A Nanobody Against a Planktothrix Coiled-Coil Protein

A leucine near the end of a helix stood at the center of the site, ringed by nanobody side chains. It belonged to the target, a coiled-coil domain-containing protein from Planktothrix sp., shown here as what may be a single domain. All structures and binding changes were computed by a predictive model, and none was measured at the bench.

Target: QSKQNQINTLNSQLNKANYDIKELHAQKNVLSQKINCLNQDINQKQAEINQLTRQLIQYSNMRIAEGKYIGNIKEKNSRYHFNPKCPDWKMLVAEYVLRLDDSPNRNIVSSNNSRIFIKHHLKKCKNCSQLN

Starting nanobody: QVQLVETGGGLVQAGGSLRLSCVASGGTVNFISMGWFRQAPGKERDFVAGILAGSTSLYYQDSVKGRFTISRDNAKNTVYLQMNSLKPEDTAVYYCKANWGSDVRTLRIASVWGRGTLVTVSS

Modelled complex:
């Protein structure tokens, strides 16, 4: 009888432990599914960031290409350029992009309006006019 | 915070060669552009060479074209400037510059300059 009481107590404890184990496994499965969903969301957001970064780079390049004219407004006797085949145009565009954060102190200006260059006494590049 | 350190400057005789290195550290960023500038005493900081993302071309100032070569090692976050056929006119402090997108939504560009390395070309 004393042994039977001990057996009954141990069986009750074992049943509770088994129930607790099953409940913890269920909780673990739910958390595992949430972790998987969060990882998928992270991967999707990283892919979106990469795509937006590529679009920013393309947008920056388009803005420079959309500036019909480019010139150094602080360099006396310099010219402003408008033909992408002109070596001076290419050089100025490269420096302009590298100095995008130097505004307002930027010497190189890209604009669709030629009047800003004329205002700073720059003349039109003859080579740009002669190239196709 | 991103830092650029230039090395490889020094004294060299005209006609000689030097290779400058610019190592980026202090973060993982996708650079939009990297390049070299130089500043001679009493002059403004002038463009020398550049690499722009979204372009397969390398860009050089006319006075160095054919003599200088810019290159990039993405695995080492390093930009190089190989300078050949050096002339006394190339004497200057050479600076590396890098730009990256700091906020894609506002199109903000962040940048950093290196501390510079002195190149002296004697006649």
């Amino acid at each position: 009888q004393s042994k039977q009481n001990q057996i009954n107590t141990l069986n009750s404890q074992l049943n509770k432990a088994n129930y607790d184990i099953k409940e913890l496994h269920a909780q673990k499965n739910v958390l595992s599914q949430k972790i998987n969903c969060l990882n998928q969301d992270i991967n999707q957001k990283q892919a979106e960031i990469n795509q937006l970064t590529r679009q920013l780079i393309q947008y920056s390049n388009m803005r420079i290409a959309e500036g019909k004219y480019i010139g150094n407004i602080k360099e006396k006797n310099s010219r402003y350029h408008f033909n992408p085949k002109c070596p001076d145009w290419k050089m100025l565009v490269a420096e302009y992009v590298l100095r995008l954060d130097d505004s307002p102190n930027r010497n190189i200006v890209s604009s669709n309006n030629s009047r800003i260059f004329i205002k700073h006494h720059l003349k039109k590049c003859k080579n740009c006019s002669q190239l196709n | 915070q991103v830092q650029l350190v230039e090395t490889g400057g020094g004294l060299v005789q005209a006609g000689g060669s030097l290779r400058l290195s610019c190592v980026a550290s202090g973060g993982t960023v996708n650079f939009i552009s990297m390049g070299w500038f130089r500043q001679a005493p009493g002059k403004e900081r002038d463009f020398v060479a550049g690499i722009l993302a979204g372009s397969t071309s390398l860009y050089y100032q006319d006075s160095v074209k054919g003599r200088f070569t810019i290159s990039r090692d993405n695995a080492k976050n390093t930009v190089y400037l190989q300078m050949n056929s050096l002339k006394p006119e190339d004497t200057a402090v050479y600076y590396c510059k890098a730009n990256w997108g700091s906020d894609v939504r506002t199109l903000r560009i962040a940048s950093v300059w290196g501390r510079g390395t002195l190149v002296t070309v004697s006649s």

Numbering runs sequentially along each chain, without an antibody scheme. The central leucine, target Leu98, lay against binder Ser33, Phe37 and Phe47, while the binder's CDR3 loop reached target Leu56 and Tyr59 on another helix. Each variant was compared with the incumbent, the best design up to that point.

The first variant put glutamate in place of Ser57 and histidine in place of Tyr59, both in CDR2. The serine had no steady partner, and the tyrosine rested on target Lys90 and Ala94. Predicted binding was stronger, and this became the incumbent. Glu57 formed a salt bridge with Lys90, while His59 kept the tyrosine's packing and hydrogen bonded to that lysine's backbone. Either polar link could explain the gain.

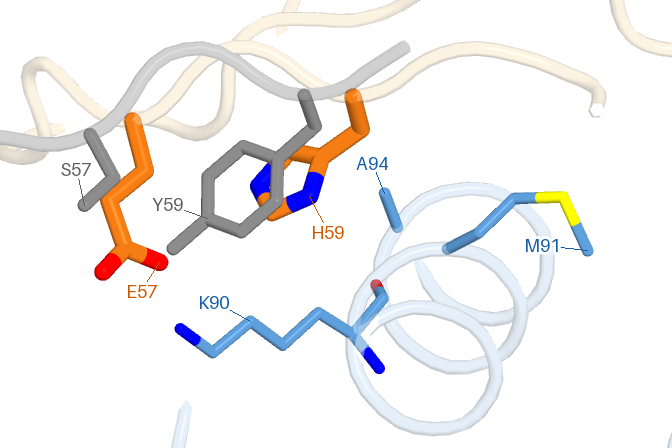
Binder Glu57 and His59 near target Lys90 and Ala94, with old side chains gray, new ones orange and target residues blue. Dashes in these pictures mark polar contacts in a single prediction; the discussion ignores those that don't recur across predictions.

Next came methionine in place of Gly35, a CDR1 residue grazing target Leu98, and valine in place of His59, the partner of target Lys90. Computed binding fell steeply, and no reliable pose emerged. Methionine may have crowded Leu98, and valine could not supply the histidine's hydrogen bond.

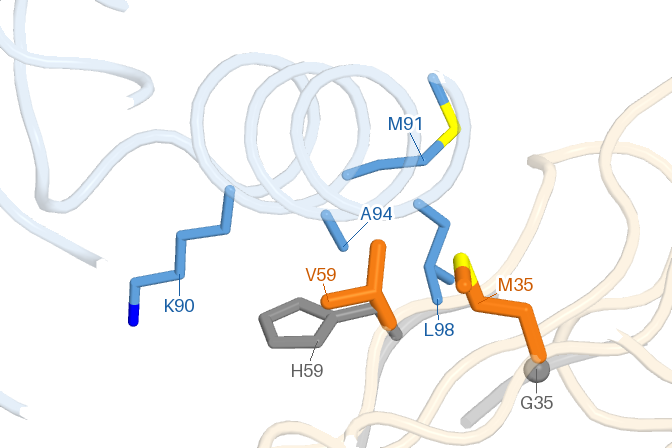
Binder Met35 and Val59 overlaid near target Leu98 and Lys90.

A smaller swap, alanine in place of Gly35 beside target Leu98, accompanied phenylalanine in place of CDR2's Leu52, which lay on target Ala94 and Val97. The variant was far inferior by the score and could not be placed confidently. Either added bulk might have held the binder off the helix.

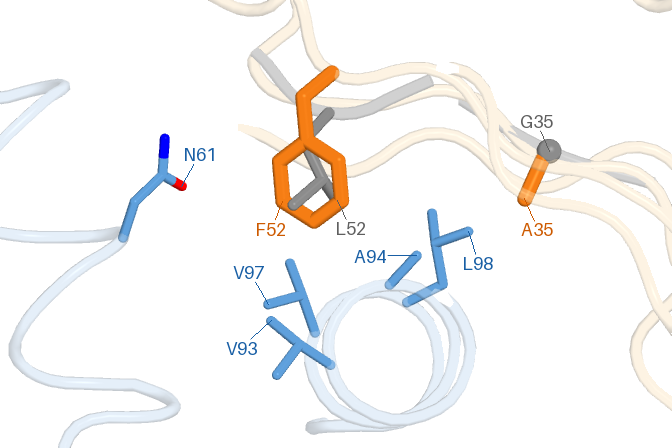
Binder Ala35 and Phe52 overlaid near target Ala94, Val97 and Leu98.

Tyrosine in place of Glu57, the partner of target Lys90, was paired with tryptophan in place of Asn99. That CDR3 asparagine hydrogen bonded to the backbone of target Val97 and leaned on Leu98. The pair badly underperformed in silico, leaving the pose uncertain. Backbone oxygens at a helix end welcome small hydrogen bond donors, so tryptophan plausibly fitted poorly, and tyrosine lacked the charge for a salt bridge.

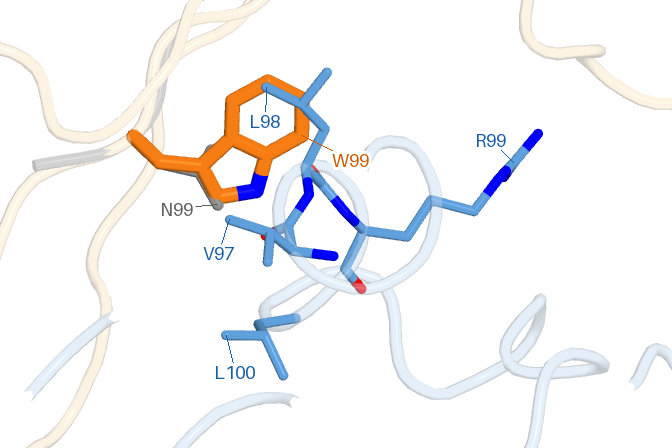
Binder Trp99 overlaid near target Val97 and Leu98.

In CDR1, Ser33 brushed target Val97 and Leu98; in CDR3, Leu107 lay against target Tyr59. Proline in place of Ser33 with glycine in place of Leu107 was predicted to diminish binding. No dependable pose resulted. Proline may have strained its loop, while glycine offered the tyrosine no side chain.

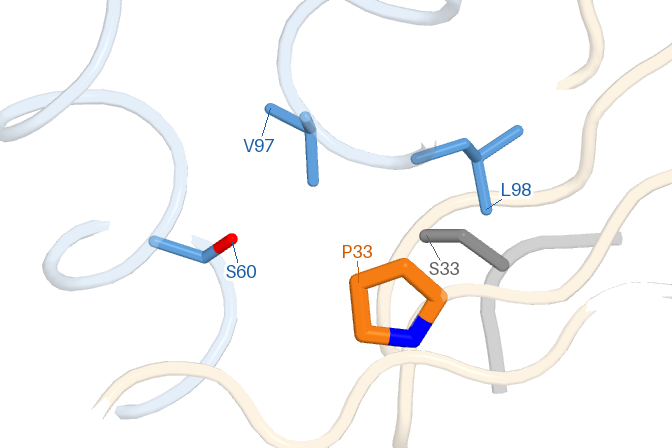
Binder Pro33 near target Val97 and Leu98.

The same positions then received aspartate in place of Ser33 and serine in place of Leu107. Computed binding was essentially unchanged, and the incumbent stayed. The binder shifted, with Asp33 forming a salt bridge to target Arg63 and Ser107 meeting target Met62. These new contacts perhaps offset those given up.

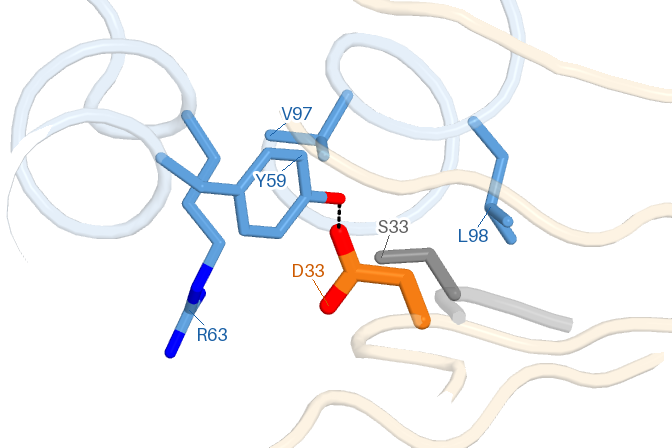
Binder Asp33 with target Arg63, Val97 and Leu98.

With arginine in place of Ser33 and histidine in place of Leu107, predicted binding was weaker. Arg33 hydrogen bonded to target Asn61 and lay across Val97 and Leu98, but the binder moved and His107 found no lasting partner. Binder Glu57 lost its salt bridge, and binder Phe47 and Ser111 lost their packing on target Met91 and Asp101. The local gain apparently cost more elsewhere.

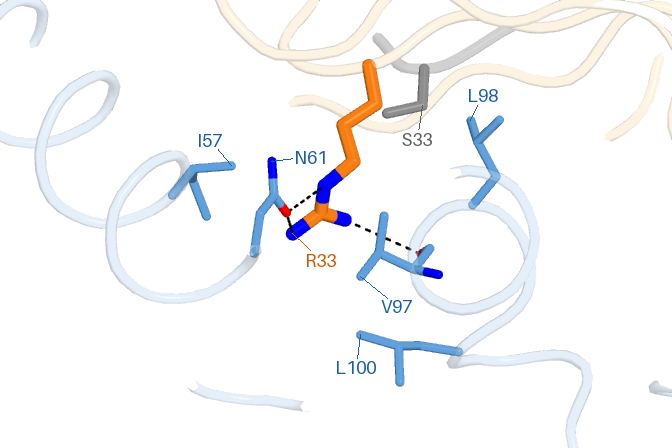
Binder Arg33 near target Asn61, Val97 and Leu98.

Alanine in place of Gly35, by target Leu98, returned with isoleucine in place of Leu52, over target Ala94 and Val97. Computed binding dropped sharply, with no trustworthy pose. Since isoleucine matches leucine in size, suspicion fell on the alanine, although branching near the backbone could also have mattered.

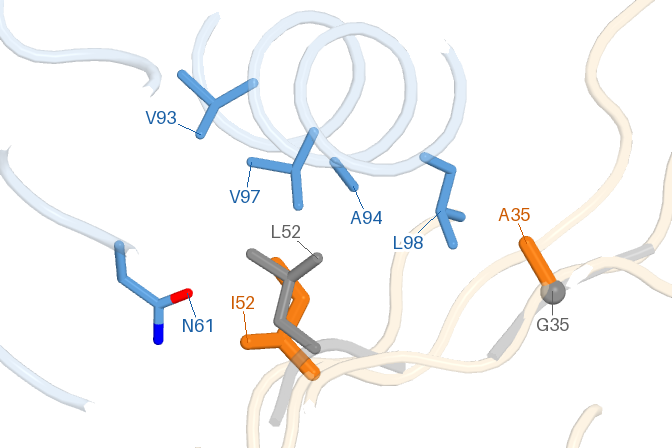
Binder Ala35 and Ile52 overlaid near target Ala94, Val97 and Leu98.

Another variant carried asparagine in place of Gly35 and glutamate in place of Leu107, the neighbors of target Leu98 and Tyr59 respectively. It was much inferior by the score, and its placement was unresolved. Both swaps brought polar groups toward largely nonpolar surfaces, where shedding water may have been costly.

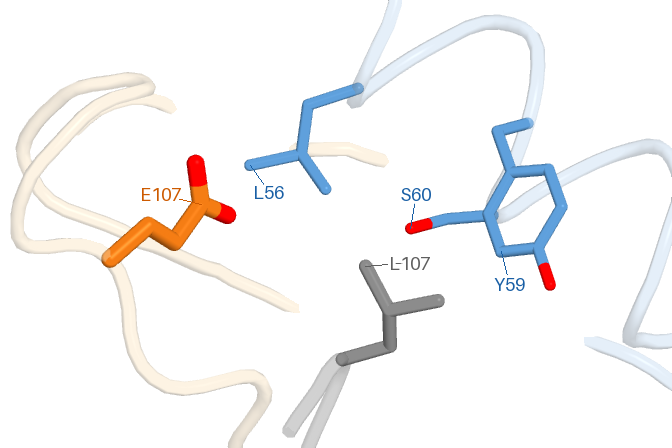
Binder Glu107 overlaid near target Leu56 and Tyr59.

Leucine in place of Phe31, a CDR1 residue resting on target Thr53, came with leucine in place of Gly35, next to target Leu98. Predicted binding was far weaker, and the model settled on no convincing arrangement. Even a nonpolar residue at position 35 seemed unwelcome, suggesting a lack of room, though the lost ring could have contributed.

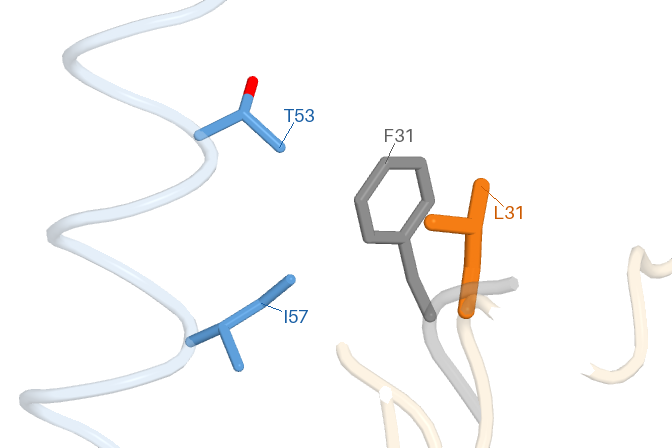
Binder Leu31 overlaid near target Thr53 and Ile57.

Proline in place of Ala53, which skimmed target Ile57 from CDR2, was combined with glycine in place of Leu107, against target Tyr59. This variant underperformed in silico. The pose moved, neither new residue held a steady contact, and binder Ser111 stopped packing on target Asp101. Losing both footholds on one helix probably loosened the fit.

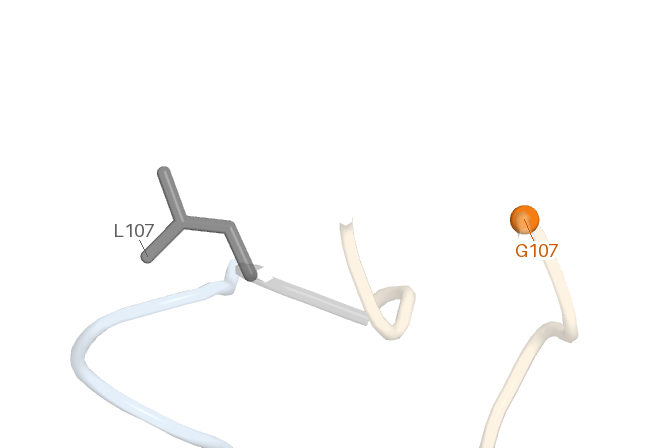
Glycine in place of binder Leu107, with the earlier binder laid onto the new pose.

Two CDR3 swaps followed: isoleucine in place of Gly101, which had no regular partner, and lysine in place of Ser111, which hydrogen bonded to target Asp101. They were predicted to boost binding, and both were carried forward. Ile101 settled on target Leu56 and Ile57, and Lys111 lay along target Leu100 and Asp101. Binder Glu57 added packing on Lys90, while binder Asn99 lost its packing on Leu98. Covering exposed nonpolar helix surface was a likely benefit.

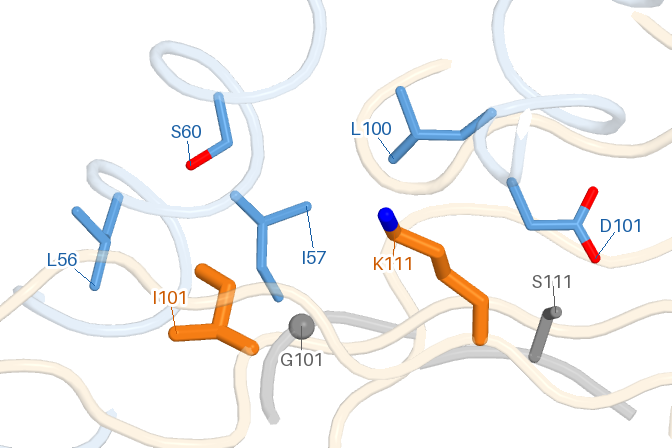
Binder Ile101 and Lys111 near target Leu56, Ile57, Leu100 and Asp101.

Leucine in place of Gly35, beside target Leu98, was then tried with aspartate in place of Val104, a CDR3 residue on target Leu56. Computed binding went down greatly, and no credible pose was found. Crowding at Leu98 and a charge against Leu56 were both plausible causes.

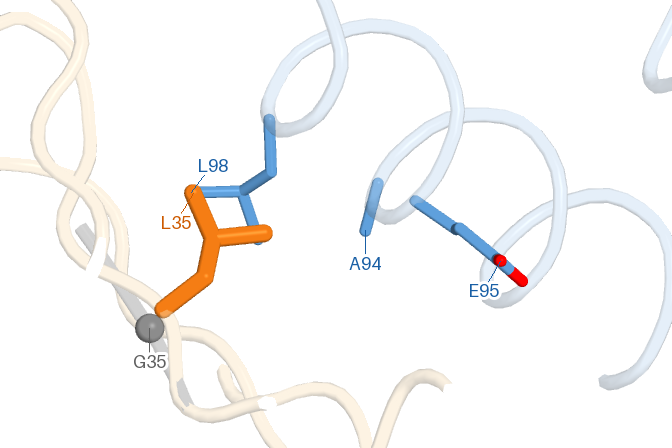
Binder Leu35 overlaid near target Ala94, Glu95 and Leu98.

Methionine in place of Ser33, which now pressed on target Leu98, joined phenylalanine in place of Val104, on target Leu56. The result was far inferior by the score, without a well-defined pose. Both residues suited leucine chemically, so their size may have been the obstacle.

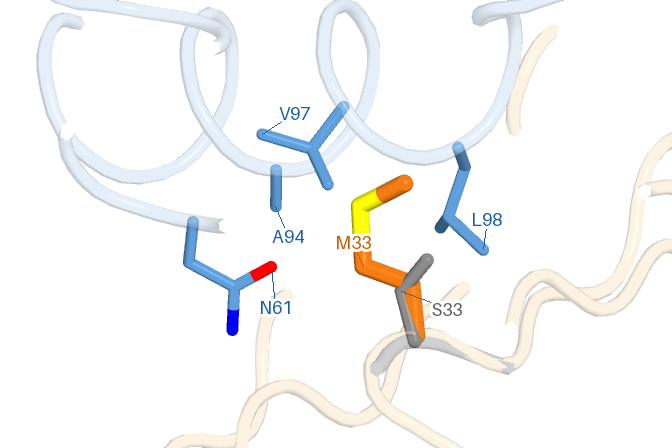
Binder Met33 overlaid near target Val97 and Leu98.

The next variant had phenylalanine in place of Ala53, whose backbone now hydrogen bonded to target Asn61, and serine in place of Lys111, which lay on target Leu100 and Asp101. It outperformed the incumbent in silico and replaced it. Phe53 only brushed target Ile57 and Asn61, and Ser111 made similarly light contact with the lysine's partners. Binder Lys97 traded packing on Leu98 for a hydrogen bond to target Arg99's backbone, and Ile101 shifted from target Ile57 toward Ser60. These small adjustments did not clearly explain the gain, but Lys111 was evidently dispensable here.

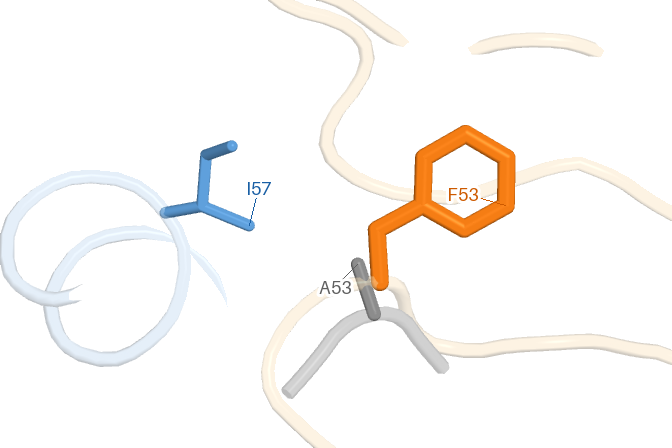
Binder Phe53 beside target Ile57.

Arginine in place of CDR2's Gly50 was paired with isoleucine in place of Val104, residues that lightly touched target Leu98 and Leu56 respectively. Predicted binding was much weaker, and the pose was left in doubt. A long, charged side chain beside the central leucine seemed the likelier cause, though neither swap was tested alone.

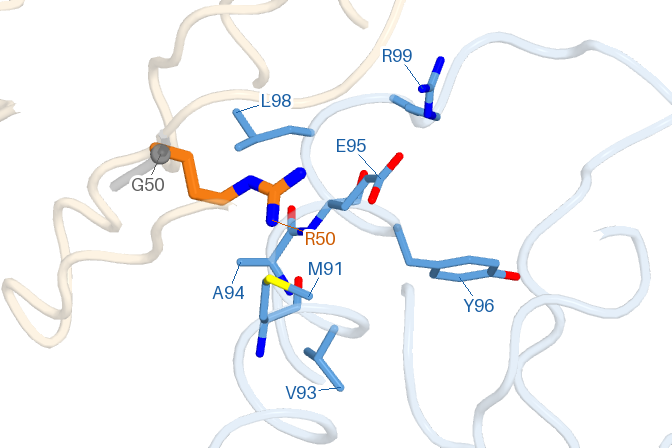
Binder Arg50 overlaid near target Ala94, Glu95 and Leu98.

Tryptophan in place of Phe31, by then grazing target Ile57, came with asparagine in place of Ile101, seated on target Leu56 and Ser60. Computed binding went down markedly. Trp31 still only grazed Ile57, and Asn101 scarcely reached the isoleucine's partners. Binder Ile32 lost its hold on target Ile57 and Asn61, and binder Lys97 its bond to Arg99. New packing by binder Phe37 on target Glu95 and Val104 on Leu56 apparently could not compensate for the looser nonpolar fit.

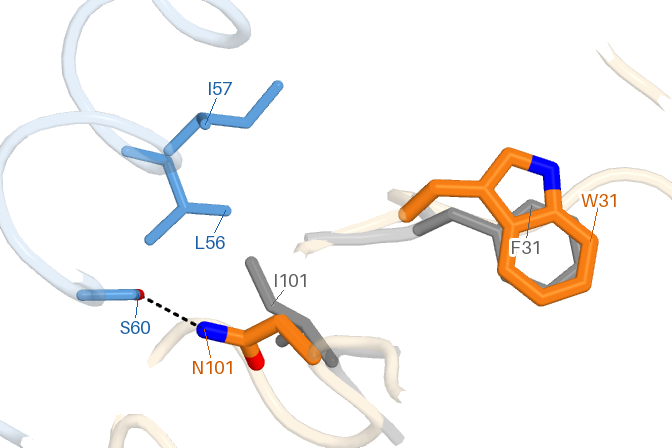
Binder Trp31 and Asn101 near target Leu56, Ile57 and Ser60.

Leucine in place of Phe53, lightly touching target Ile57 and Asn61, was combined with arginine in place of Val104, at the edge of target Leu56. The swaps were predicted to diminish binding. Both new residues kept the same faint contacts, which left the decline unexplained.

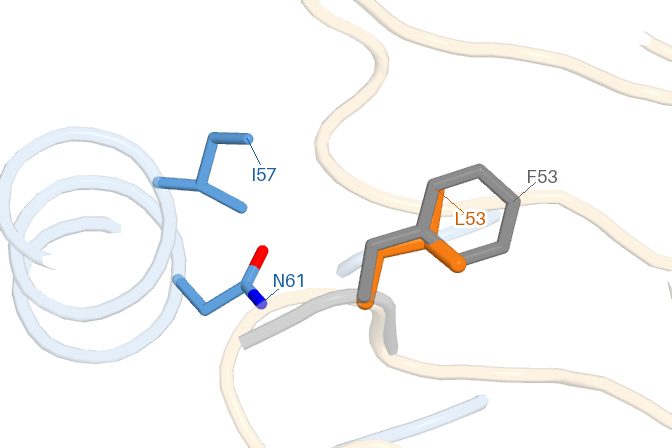
Binder Leu53 near target Ile57 and Asn61.

The best design overall therefore differed from the start by Phe53, Glu57, His59 and Ile101. It was far superior by the score, although its modelled interface was only moderately confident.

Final nanobody: QVQLVETGGGLVQAGGSLRLSCVASGGTVNFISMGWFRQAPGKERDFVAGILFGSTELHYQDSVKGRFTISRDNAKNTVYLQMNSLKPEDTAVYYCKANWISDVRTLRIASVWGRGTLVTVSS

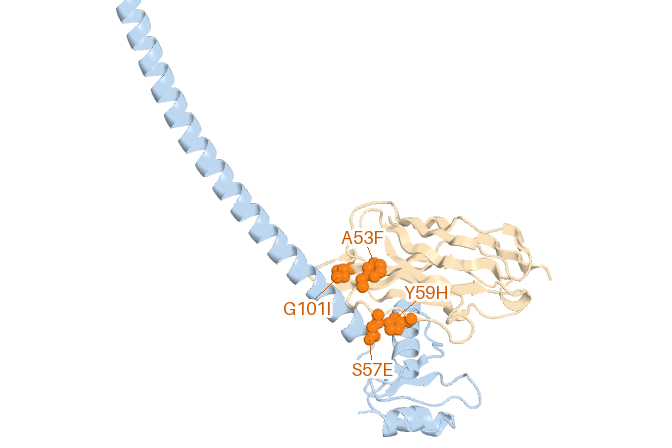
The final complex, with target pale blue, binder pale orange and changed side chains as orange spheres.

For this target, the predictions favored a close nonpolar fit around its Ala94, Val97 and Leu98, supplied by binder Phe37, Phe47 and Leu52, with small Ser33 alongside and glycines at 35 and 50. The target's helix end was held through its backbone by binder Arg45, Lys97 and Asn99, with Lys97 also pairing with target Asp101. Target Lys90 was best met by an acid at binder position 57 and histidine at 59. The helix spanning target Leu56 to Asn61 favored aliphatic side chains at binder positions 32, 101 and 107, with phenylalanine at 53 on its edge.

The predictions argued against any side chain at binder position 35, bulk at 33, 50 or 99, a polar residue at 101, and replacing Leu52 or Val104. Because swaps always came in pairs, these cautions remained inferences, best supported at Gly35, where every replacement accompanied a large predicted loss.